The target was the ATP-dependent Clp protease proteolytic subunit from Caballeronia.

Target sequence: MGDLFLNYQAPINEPSINNLHTLLTIVLTRPTPPTSITVLMNSLGGQVHAGVASYSFIKALPAPINFINVGNVDSIASIVFLAGAKRIAVPSATFYLHSSNRTFNGPQGIAAVEEALSSLRSDNERMATIIAQETLIEKTNIGGIFLHGRTMNADEAKTHGLIHEIRALAMPSGSEVMQVAAAY

Starting binder sequence: MKKPSKEKREKMRRLQLRFFRDNYGKEPDEEVKRKVDEVLDELDPDDPEEVQKAYDIFEELFKKLT

Modelled complex:
């Protein structure tokens, strides 16, 4: 009836993200939806495609979804987090932004290397566009962040507009809490 | 150098008006816009402490206007 919290402690991959989206869909179609929906997030990232799709899906939902970084929101997890209408970090939380990468298994011919380069550039451009749209970080500065990686504490995140508020986590009495099943 | 400050204020304005729309479910009227502009006019966007304070001020402002 009131506050709903969804606990997301998982990498960003298709099955874990699907579990989150399934719960969101079920909750939003209840006869009496919650007054607020907040995702508690701790994630070191994962698949760029899953994260960008999640950002698009959550942004399109007919109700605002809030996010709280309860520990770490790294890499593509930050893109999902940026879909939040209200974004919060606990005082000890960190964000880590870096470029996408790819693992190669065995020998690669020139066509495969060229495809990989094109894909990585596309992934970095999509992430950079979202960061620049949702935060105070200028797109011209994101290249340097991606090259070296950048860890931000909660204060830095607020200064850069990644979050709106720094606040200790509190789930008031009567709050509904759902665990999002993690897949690895 | 000072160009980025003007651009940063305008970006803050756009993001804060979108925040209002998204979190309070209605279009910001002229009073909301004016009060946001008042906060931004007094802001040094290159001072991290002032930026953080501005977000707190916006939160209080939007609660009062809704």

All structures were predicted and all outcomes computed at the modelled interface, not measured.

## Step 1: positions 18 and 19

The p.Arg18Ala/p.Phe19Met variant was far inferior by the score to the starting binder, which remained the parent. In binder helix 1, Arg18 had formed a salt bridge with target Glu134, despite lying near Lys59, and Phe19 had rested against target Lys86 and His164. The variant could not be placed reliably on the target, possibly for lack of the charge pair, the ring or both.

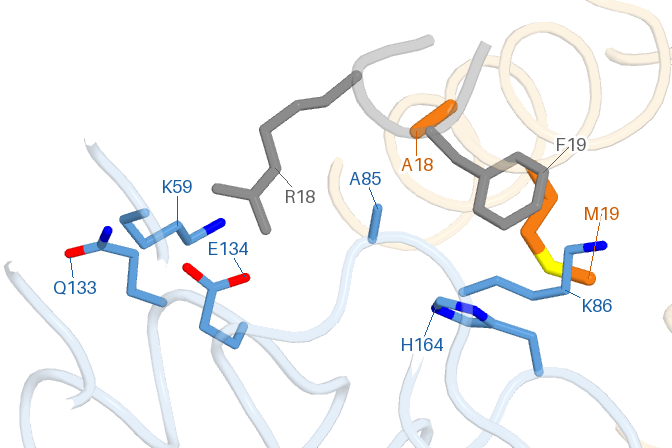
Replacements p.Arg18Ala/p.Phe19Met, with old side chains gray, new ones orange, and target residues including Lys86, Glu134 and His164 blue. The close-ups each come from a single predicted structure, whose polar contacts are dashed; the text goes by what most predictions agree on, which may be fewer bonds.

## Step 2: positions 7 and 52

Predicted affinity increased with p.Glu7Lys/p.Gln52His, which became the parent. In binder helix 3, Gln52 had hydrogen-bonded to target Thr159. His52 bonded to target Asp155 instead, while still lying against Asp155 and Lys158. Binder residue 7 made no consistent contact in either form. Pairing an imidazole with a carboxylate was a plausible source of the gain, although the replacements were not tested separately.

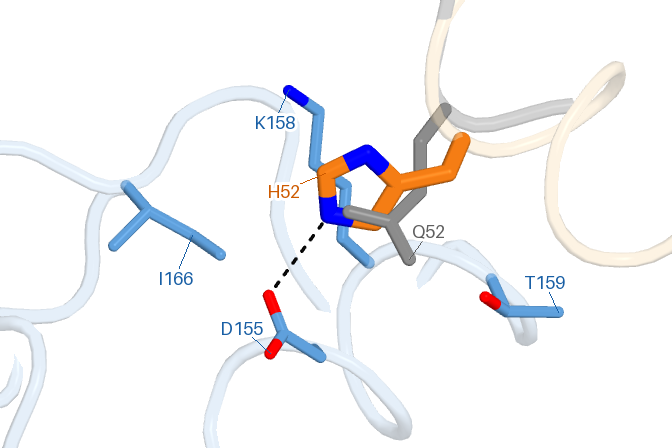
Replacement p.Gln52His beside target Asp155, Lys158 and Thr159.

## Step 3: positions 4 and 19

The p.Pro4Ala/p.Phe19Tyr variant was superior by the score and was carried forward. Binder Tyr19 added a hydroxyl group but met target Lys86 and His164 just as phenylalanine had. Neither proline nor alanine at binder position 4 engaged the target steadily, so the contacts did not explain the improvement.

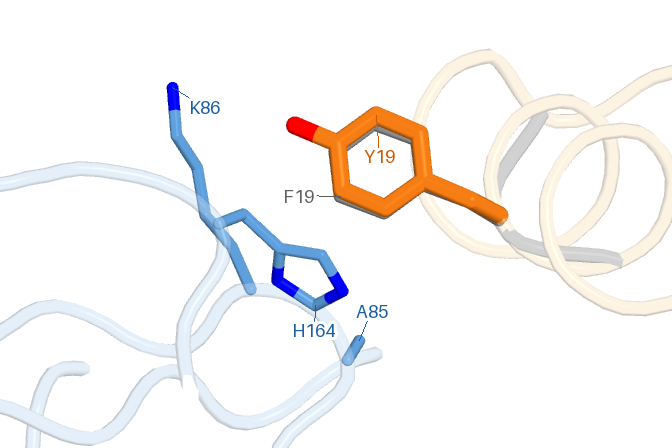
Replacement p.Phe19Tyr with target Ala85, Lys86 and His164.

## Step 4: positions 18 and 19

With p.Arg18Leu/p.Tyr19Glu, predicted affinity decreased sharply, and the parent was kept. No dependable binding arrangement emerged. Leucine could not reproduce the salt bridge to target Glu134, and glutamate offered no flat ring to target Lys86 and His164. As in step 1, the two losses could not be told apart.

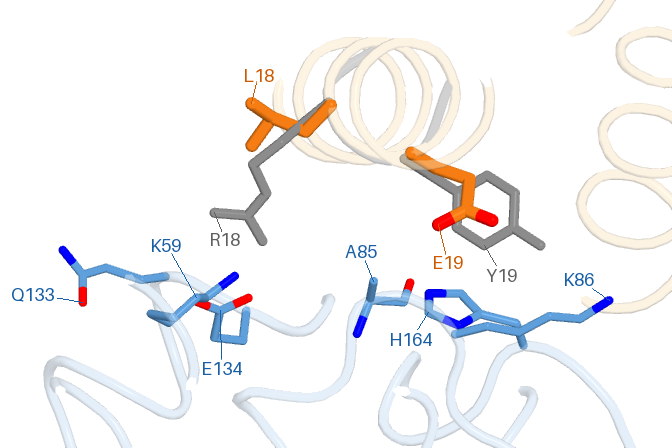
Replacements p.Arg18Leu/p.Tyr19Glu laid onto the parent's pose, near target Lys86, Glu134 and His164.

## Step 5: positions 12 and 52

By the score, p.Met12Phe/p.His52Asp was inferior to the parent and was discarded. Binder Phe12 preserved methionine's contact with target Leu136. Binder Asp52 gained a salt bridge to target Lys158 but lost the hydrogen bond to Asp155, suggesting that an acid was a poor substitute for a donor beside that carboxylate. The bulkier Phe12 may also have contributed.

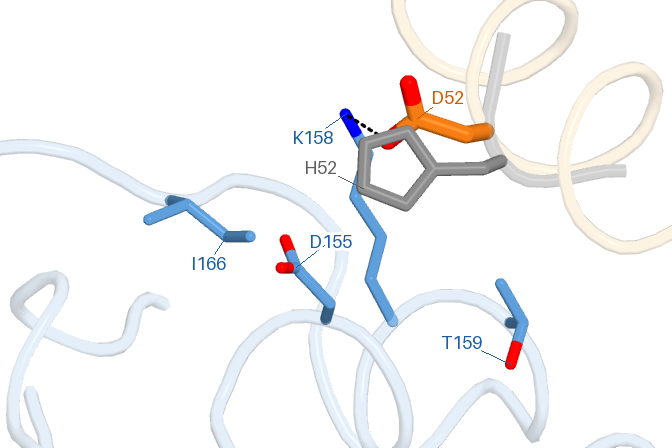
Replacement p.His52Asp near target Asp155 and Lys158.

## Step 6: positions 12 and 59

A large decrease in predicted affinity followed p.Met12Ile/p.Glu59Asp, and neither replacement was kept. Binder Ile12 still touched target Leu136. Binder Glu59 had only grazed target Lys86, whereas the shorter Asp59 lay near the negative charge of target Glu165. Repulsion or the branched shape of isoleucine may have mattered, but the contacts did not clearly account for so large a loss.

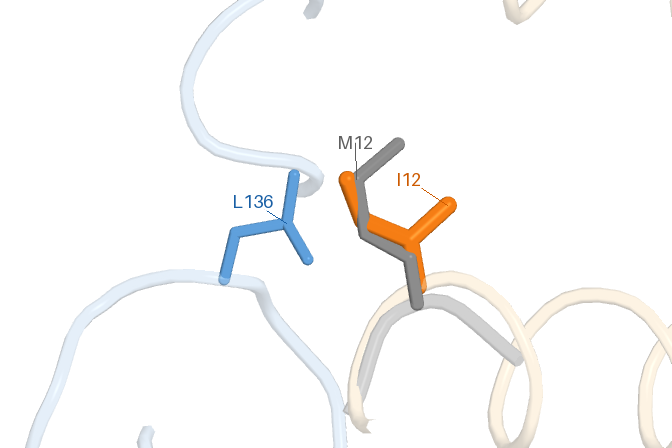
Replacement p.Met12Ile next to target Leu136.

## Step 7: positions 20 and 55

The p.Phe20Tyr/p.Tyr55Gln variant proved superior by the score and became the parent. Binder Tyr55 had spread across target Leu136, Lys158, Gly161 and His164, while the smaller Gln55 lay against His164 alone. Binder residue 20 had no stable target contact before or after. A flexible amide may have suited this partly polar surface better than a large ring, though an indirect effect of Tyr20 was also possible.

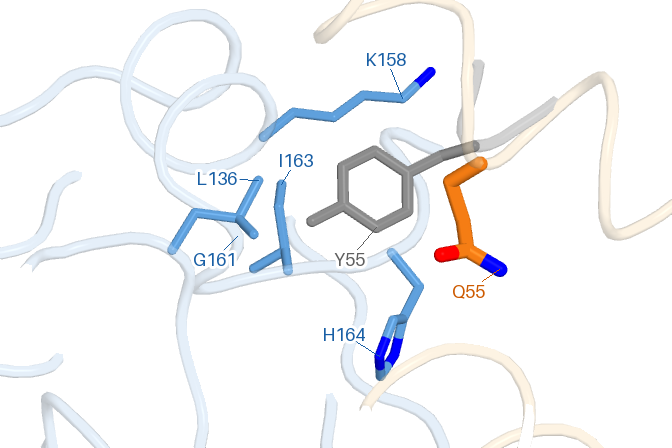
Replacement p.Tyr55Gln among target Leu136, Lys158, Gly161 and His164.

## Step 8: positions 15 and 19

Predicted affinity decreased greatly with p.Leu15Met/p.Tyr19Gly, so the parent stood. Binder Leu15 had nestled against target Glu134 and Thr135, and binder Tyr19 against Lys86 and His164, but the variant's placement was uncertain. Glycine removes the side chain and tends to destabilize helices, which made it a likely cause without excluding a cost from methionine.

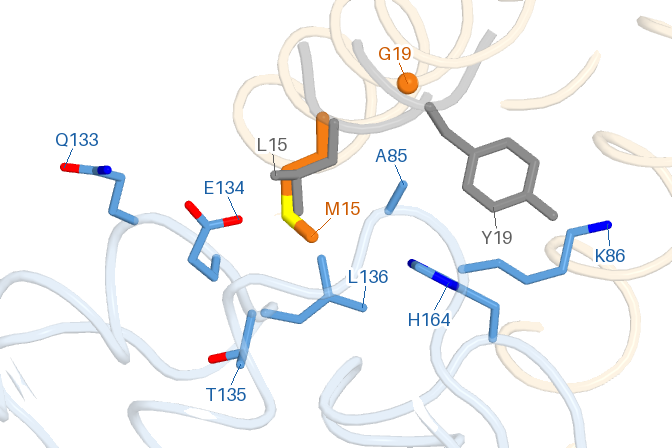
Replacements p.Leu15Met/p.Tyr19Gly with target Lys86, Glu134, Thr135 and His164.

## Step 9: positions 52 and 56

The p.His52Glu/p.Asp56Glu variant was inferior by the score and was set aside. Binder Glu56 maintained aspartate's salt bridge to target Lys158. Binder Glu52 still touched that lysine, but lost histidine's hydrogen bonds and brought a negative charge close to target Asp155. As in step 5, an acid appeared poorly matched to this site.

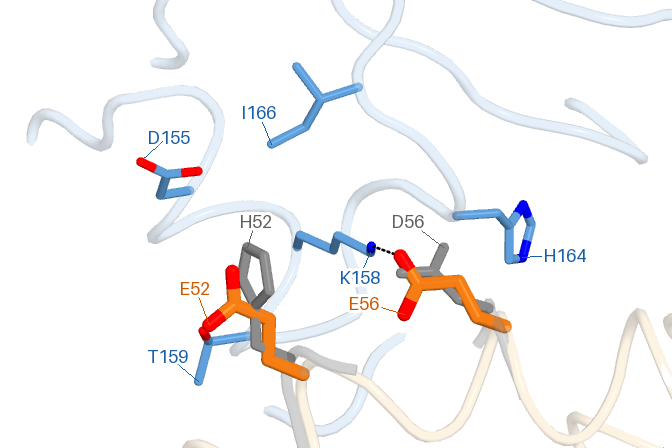
Replacements p.His52Glu/p.Asp56Glu beside target Asp155 and Lys158.

## Step 10: positions 52 and 56

Introducing p.His52Gly/p.Asp56Leu decreased predicted affinity, and the parent was retained. Binder Gly52 kept a backbone hydrogen bond to target Lys158 but had no side chain to reach Asp155. Binder Leu56 gave up the salt bridge to target Lys158 and found no lasting contact in return. Either loss of polar pairing could have explained the decline.

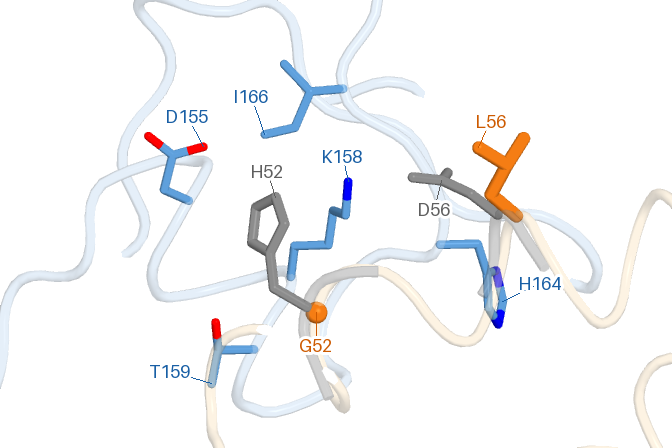
Replacements p.His52Gly/p.Asp56Leu near target Asp155 and Lys158.

## Step 11: positions 14 and 15

Relative to the parent, p.Arg14Phe/p.Leu15Arg was inferior by the score and was not adopted. Binder Phe14 lost arginine's hydrogen bond to the backbone of target Gln133. Binder Arg15 exchanged leucine's packing against target Glu134 and Thr135 for contact with Leu136 and Gly161 and hydrogen bonds to the Glu134 and Gly161 backbone. It also approached target Arg87, so repulsion and the lost contacts may have outweighed the new bonds.

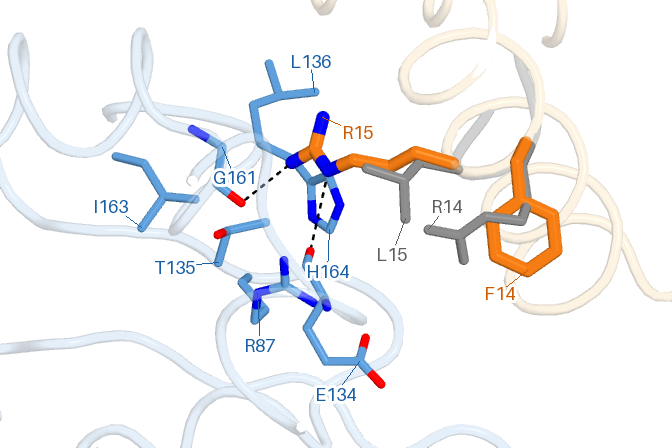
Replacements p.Arg14Phe/p.Leu15Arg with target Arg87, Glu134, Leu136 and Gly161.

## Step 12: positions 19 and 23

Predicted affinity decreased steeply for p.Tyr19Trp/p.Asn23Pro, which was rejected. The binder shifted, with Trp19 leaving target Lys86 to lie against Gly161, Ile163 and His164. Binder Pro23 touched target Pro64 in place of asparagine's hydrogen bond to the Ala85 backbone. Binder Gln55 and Glu59 gained polar contacts with target Lys158, but binder His52 lost its bond to Asp155, and binder Lys7 lost a salt bridge that the parent made with target Glu138. The larger ring, helix distortion by proline or both may have driven the shift.

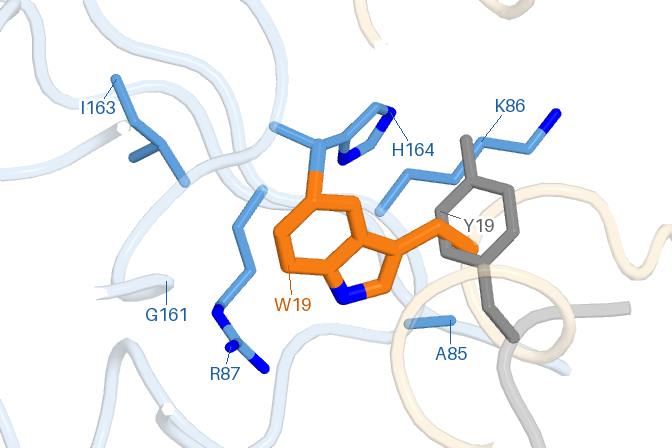
Replacement p.Tyr19Trp among target Lys86, Gly161, Ile163 and His164.

## Step 13: positions 11 and 12

The p.Lys11Tyr/p.Met12Trp variant was far inferior by the score and was dropped. Binder Lys11 had donated hydrogen bonds to the backbone of target Ala132, Thr135 and Ile137 and paired with Glu138. Tyr11 retained only the Ala132 bond, and binder Lys7 also lost Glu138. Binder Trp12 still met target Leu136, and binder Glu59 gained a salt bridge to target Lys86. A neutral hydroxyl probably could not replace lysine's ammonium group among these carbonyls, although tryptophan's bulk may have added to the loss.

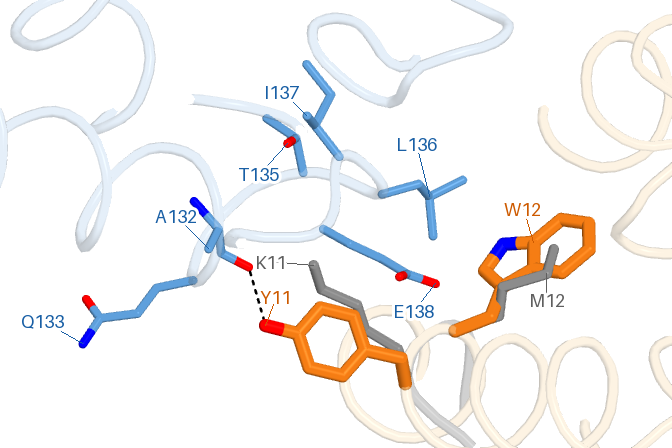
Replacements p.Lys11Tyr/p.Met12Trp beside target Ala132, Thr135, Leu136, Ile137 and Glu138.

## Step 14: positions 11 and 14

With p.Lys11Tyr/p.Arg14Met, predicted affinity decreased greatly, leaving the parent in place. The prediction gave no trustworthy bound orientation. Both original binder side chains had been positively charged donors to the target backbone, Lys11 around the end of a helix and its adjoining loop, and Arg14 at Gln133. Their joint removal probably deprived helix 1 of an anchor.

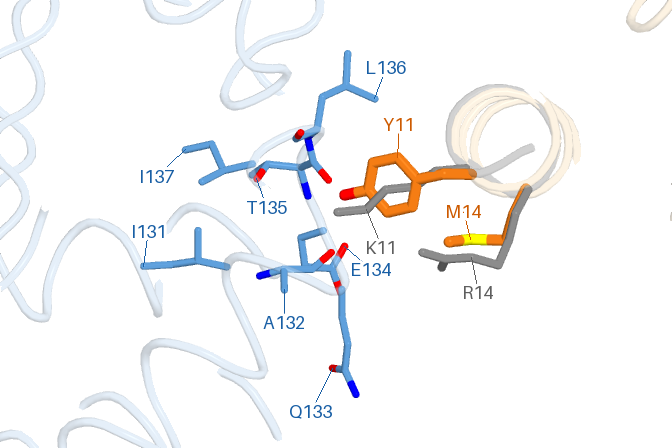
Replacements p.Lys11Tyr/p.Arg14Met laid onto the parent's pose, near target Ala132, Gln133, Thr135 and Ile137.

## Step 15: positions 23 and 56

By the score, p.Asn23Glu/p.Asp56Ser was far inferior, and it was not carried forward. Binder Glu23 lost the hydrogen bond to the target Ala85 backbone and merely brushed Lys86, consistent with a carboxylate's inability to donate as an amide does. Binder Ser56 and Lys7 lacked the parent's salt bridges to target Lys158 and Glu138, respectively, and binder Arg18 neared the like charge of target Arg87. New contacts from binder Asp22 and Glu59 to target Ala85 and Lys86 apparently did not compensate.

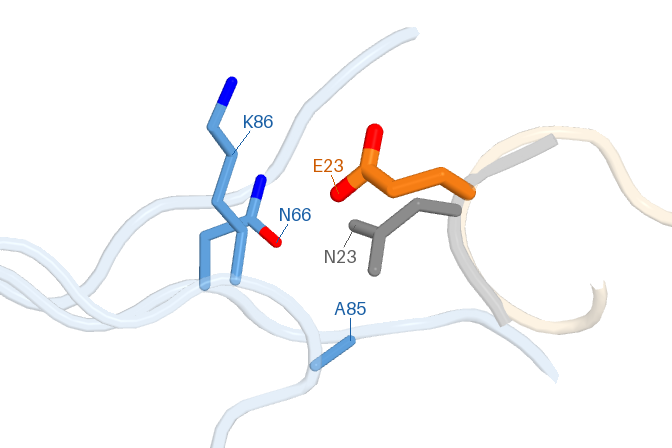
Replacement p.Asn23Glu with target Asn66, Ala85 and Lys86.

## Step 16: positions 7 and 59

Predicted affinity was essentially unchanged by p.Lys7Glu/p.Glu59Gln, and the parent was kept. Binder Glu7 lost the salt bridge to target Glu138, while binder residue 59 traded a marginal contact with target Lys86 for equally faint ones with His164 and Glu165. Binder Gln55 moved from target His164 to Lys158, bonding to its backbone, and binder Asn23 reached target Lys86. The lost bridge was presumably minor or offset by these adjustments.

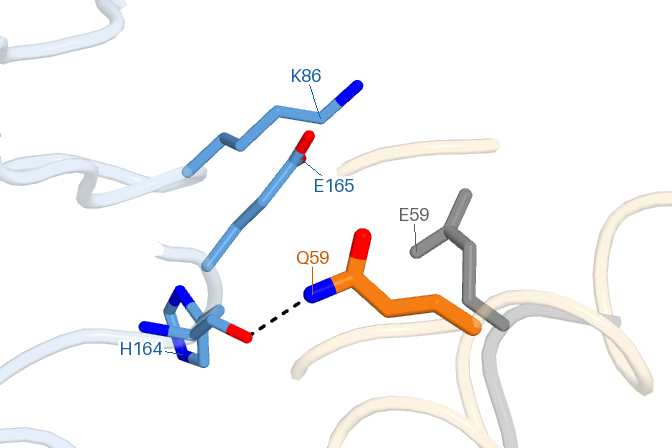
Replacement p.Glu59Gln near target Lys86, His164 and Glu165.

## Step 17: positions 19 and 57

The p.Tyr19Phe/p.Ile57Lys variant was comparable to the parent by the score and did not displace it. Binder Phe19 kept the contacts with target Lys86 and His164, and binder residue 57 made no regular contact in either form. Binder Glu59 paired with target Lys86 but also approached the like-charged Glu165. The ring at position 19 thus seemed to matter more than its hydroxyl.

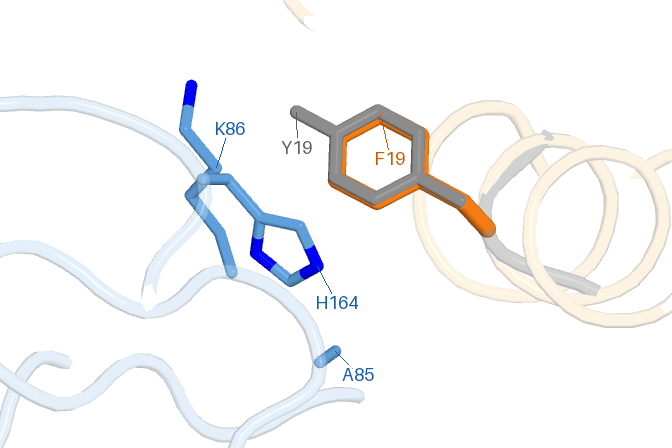
Replacement p.Tyr19Phe beside target Ala85, Lys86 and His164.

## Step 18: positions 15 and 59

Predicted affinity decreased sharply with p.Leu15Ile/p.Glu59Ala, which was discarded. Binder Ile15 kept contact with target Thr135 but lost Glu134, binder Ala59 no longer reached the target, and binder Gln55 moved from target His164 to Lys158. Because Glu59 had made only a glancing contact, isoleucine's different branching was the likelier cause, though it was not isolated.

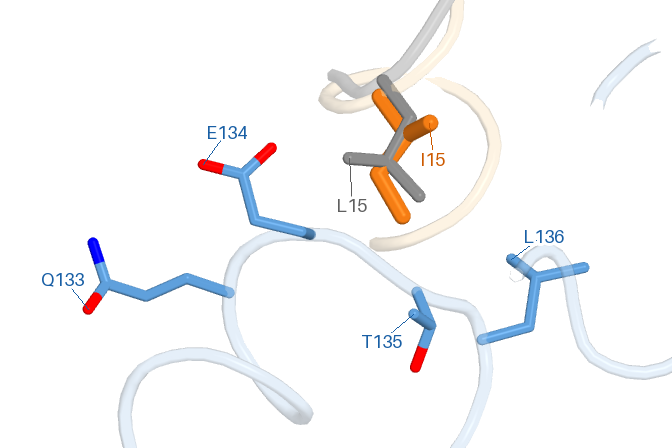
Replacement p.Leu15Ile with target Glu134, Thr135 and Leu136.

## Resulting design and target preferences

The best design was the parent established in step 7. It carried p.Pro4Ala/p.Glu7Lys/p.Phe19Tyr/p.Phe20Tyr/p.Gln52His/p.Tyr55Gln, was far superior to the start by the score, and had a confidently predicted interface.

Final binder sequence: MKKASKKKREKMRRLQLRYYRDNYGKEPDEEVKRKVDEVLDELDPDDPEEVHKAQDIFEELFKKLT

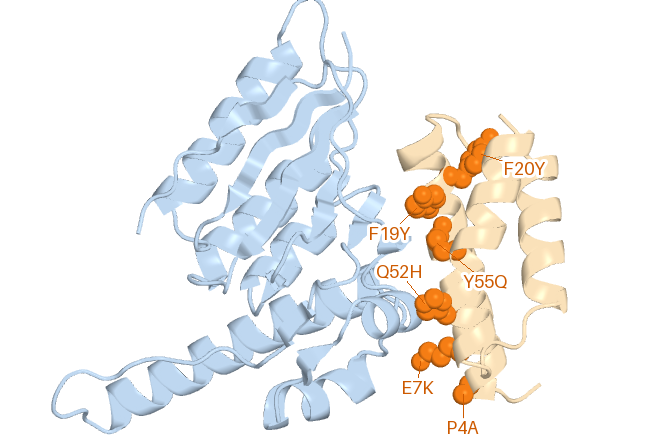
The final complex, with the target pale blue, the binder pale orange and side chains differing from the start as orange spheres.

Because replacements came in pairs, preferences at single positions remained inferences. On binder helix 1, the predictions favored donors to the target backbone at Lys11, Arg14 and Asn23, and a positive Arg18 opposite target Glu134. For packing, they favored binder Met12 against target Leu136, binder Leu15 against Glu134 and Thr135, and phenylalanine or tyrosine at position 19 against target Lys86 and His164. On helix 3, they favored a histidine donor at 52 for target Asp155, glutamine over tyrosine at 55, and an acid at 56 for target Lys158.

The predictions disfavored designs that removed the backbone donors, put acids or glycine at 52, introduced β-branching at 12 or 15, removed or enlarged the ring at 19, or shortened the side chain at 59. They also argued against adding like charges beside target Arg87, Asp155 or Glu165.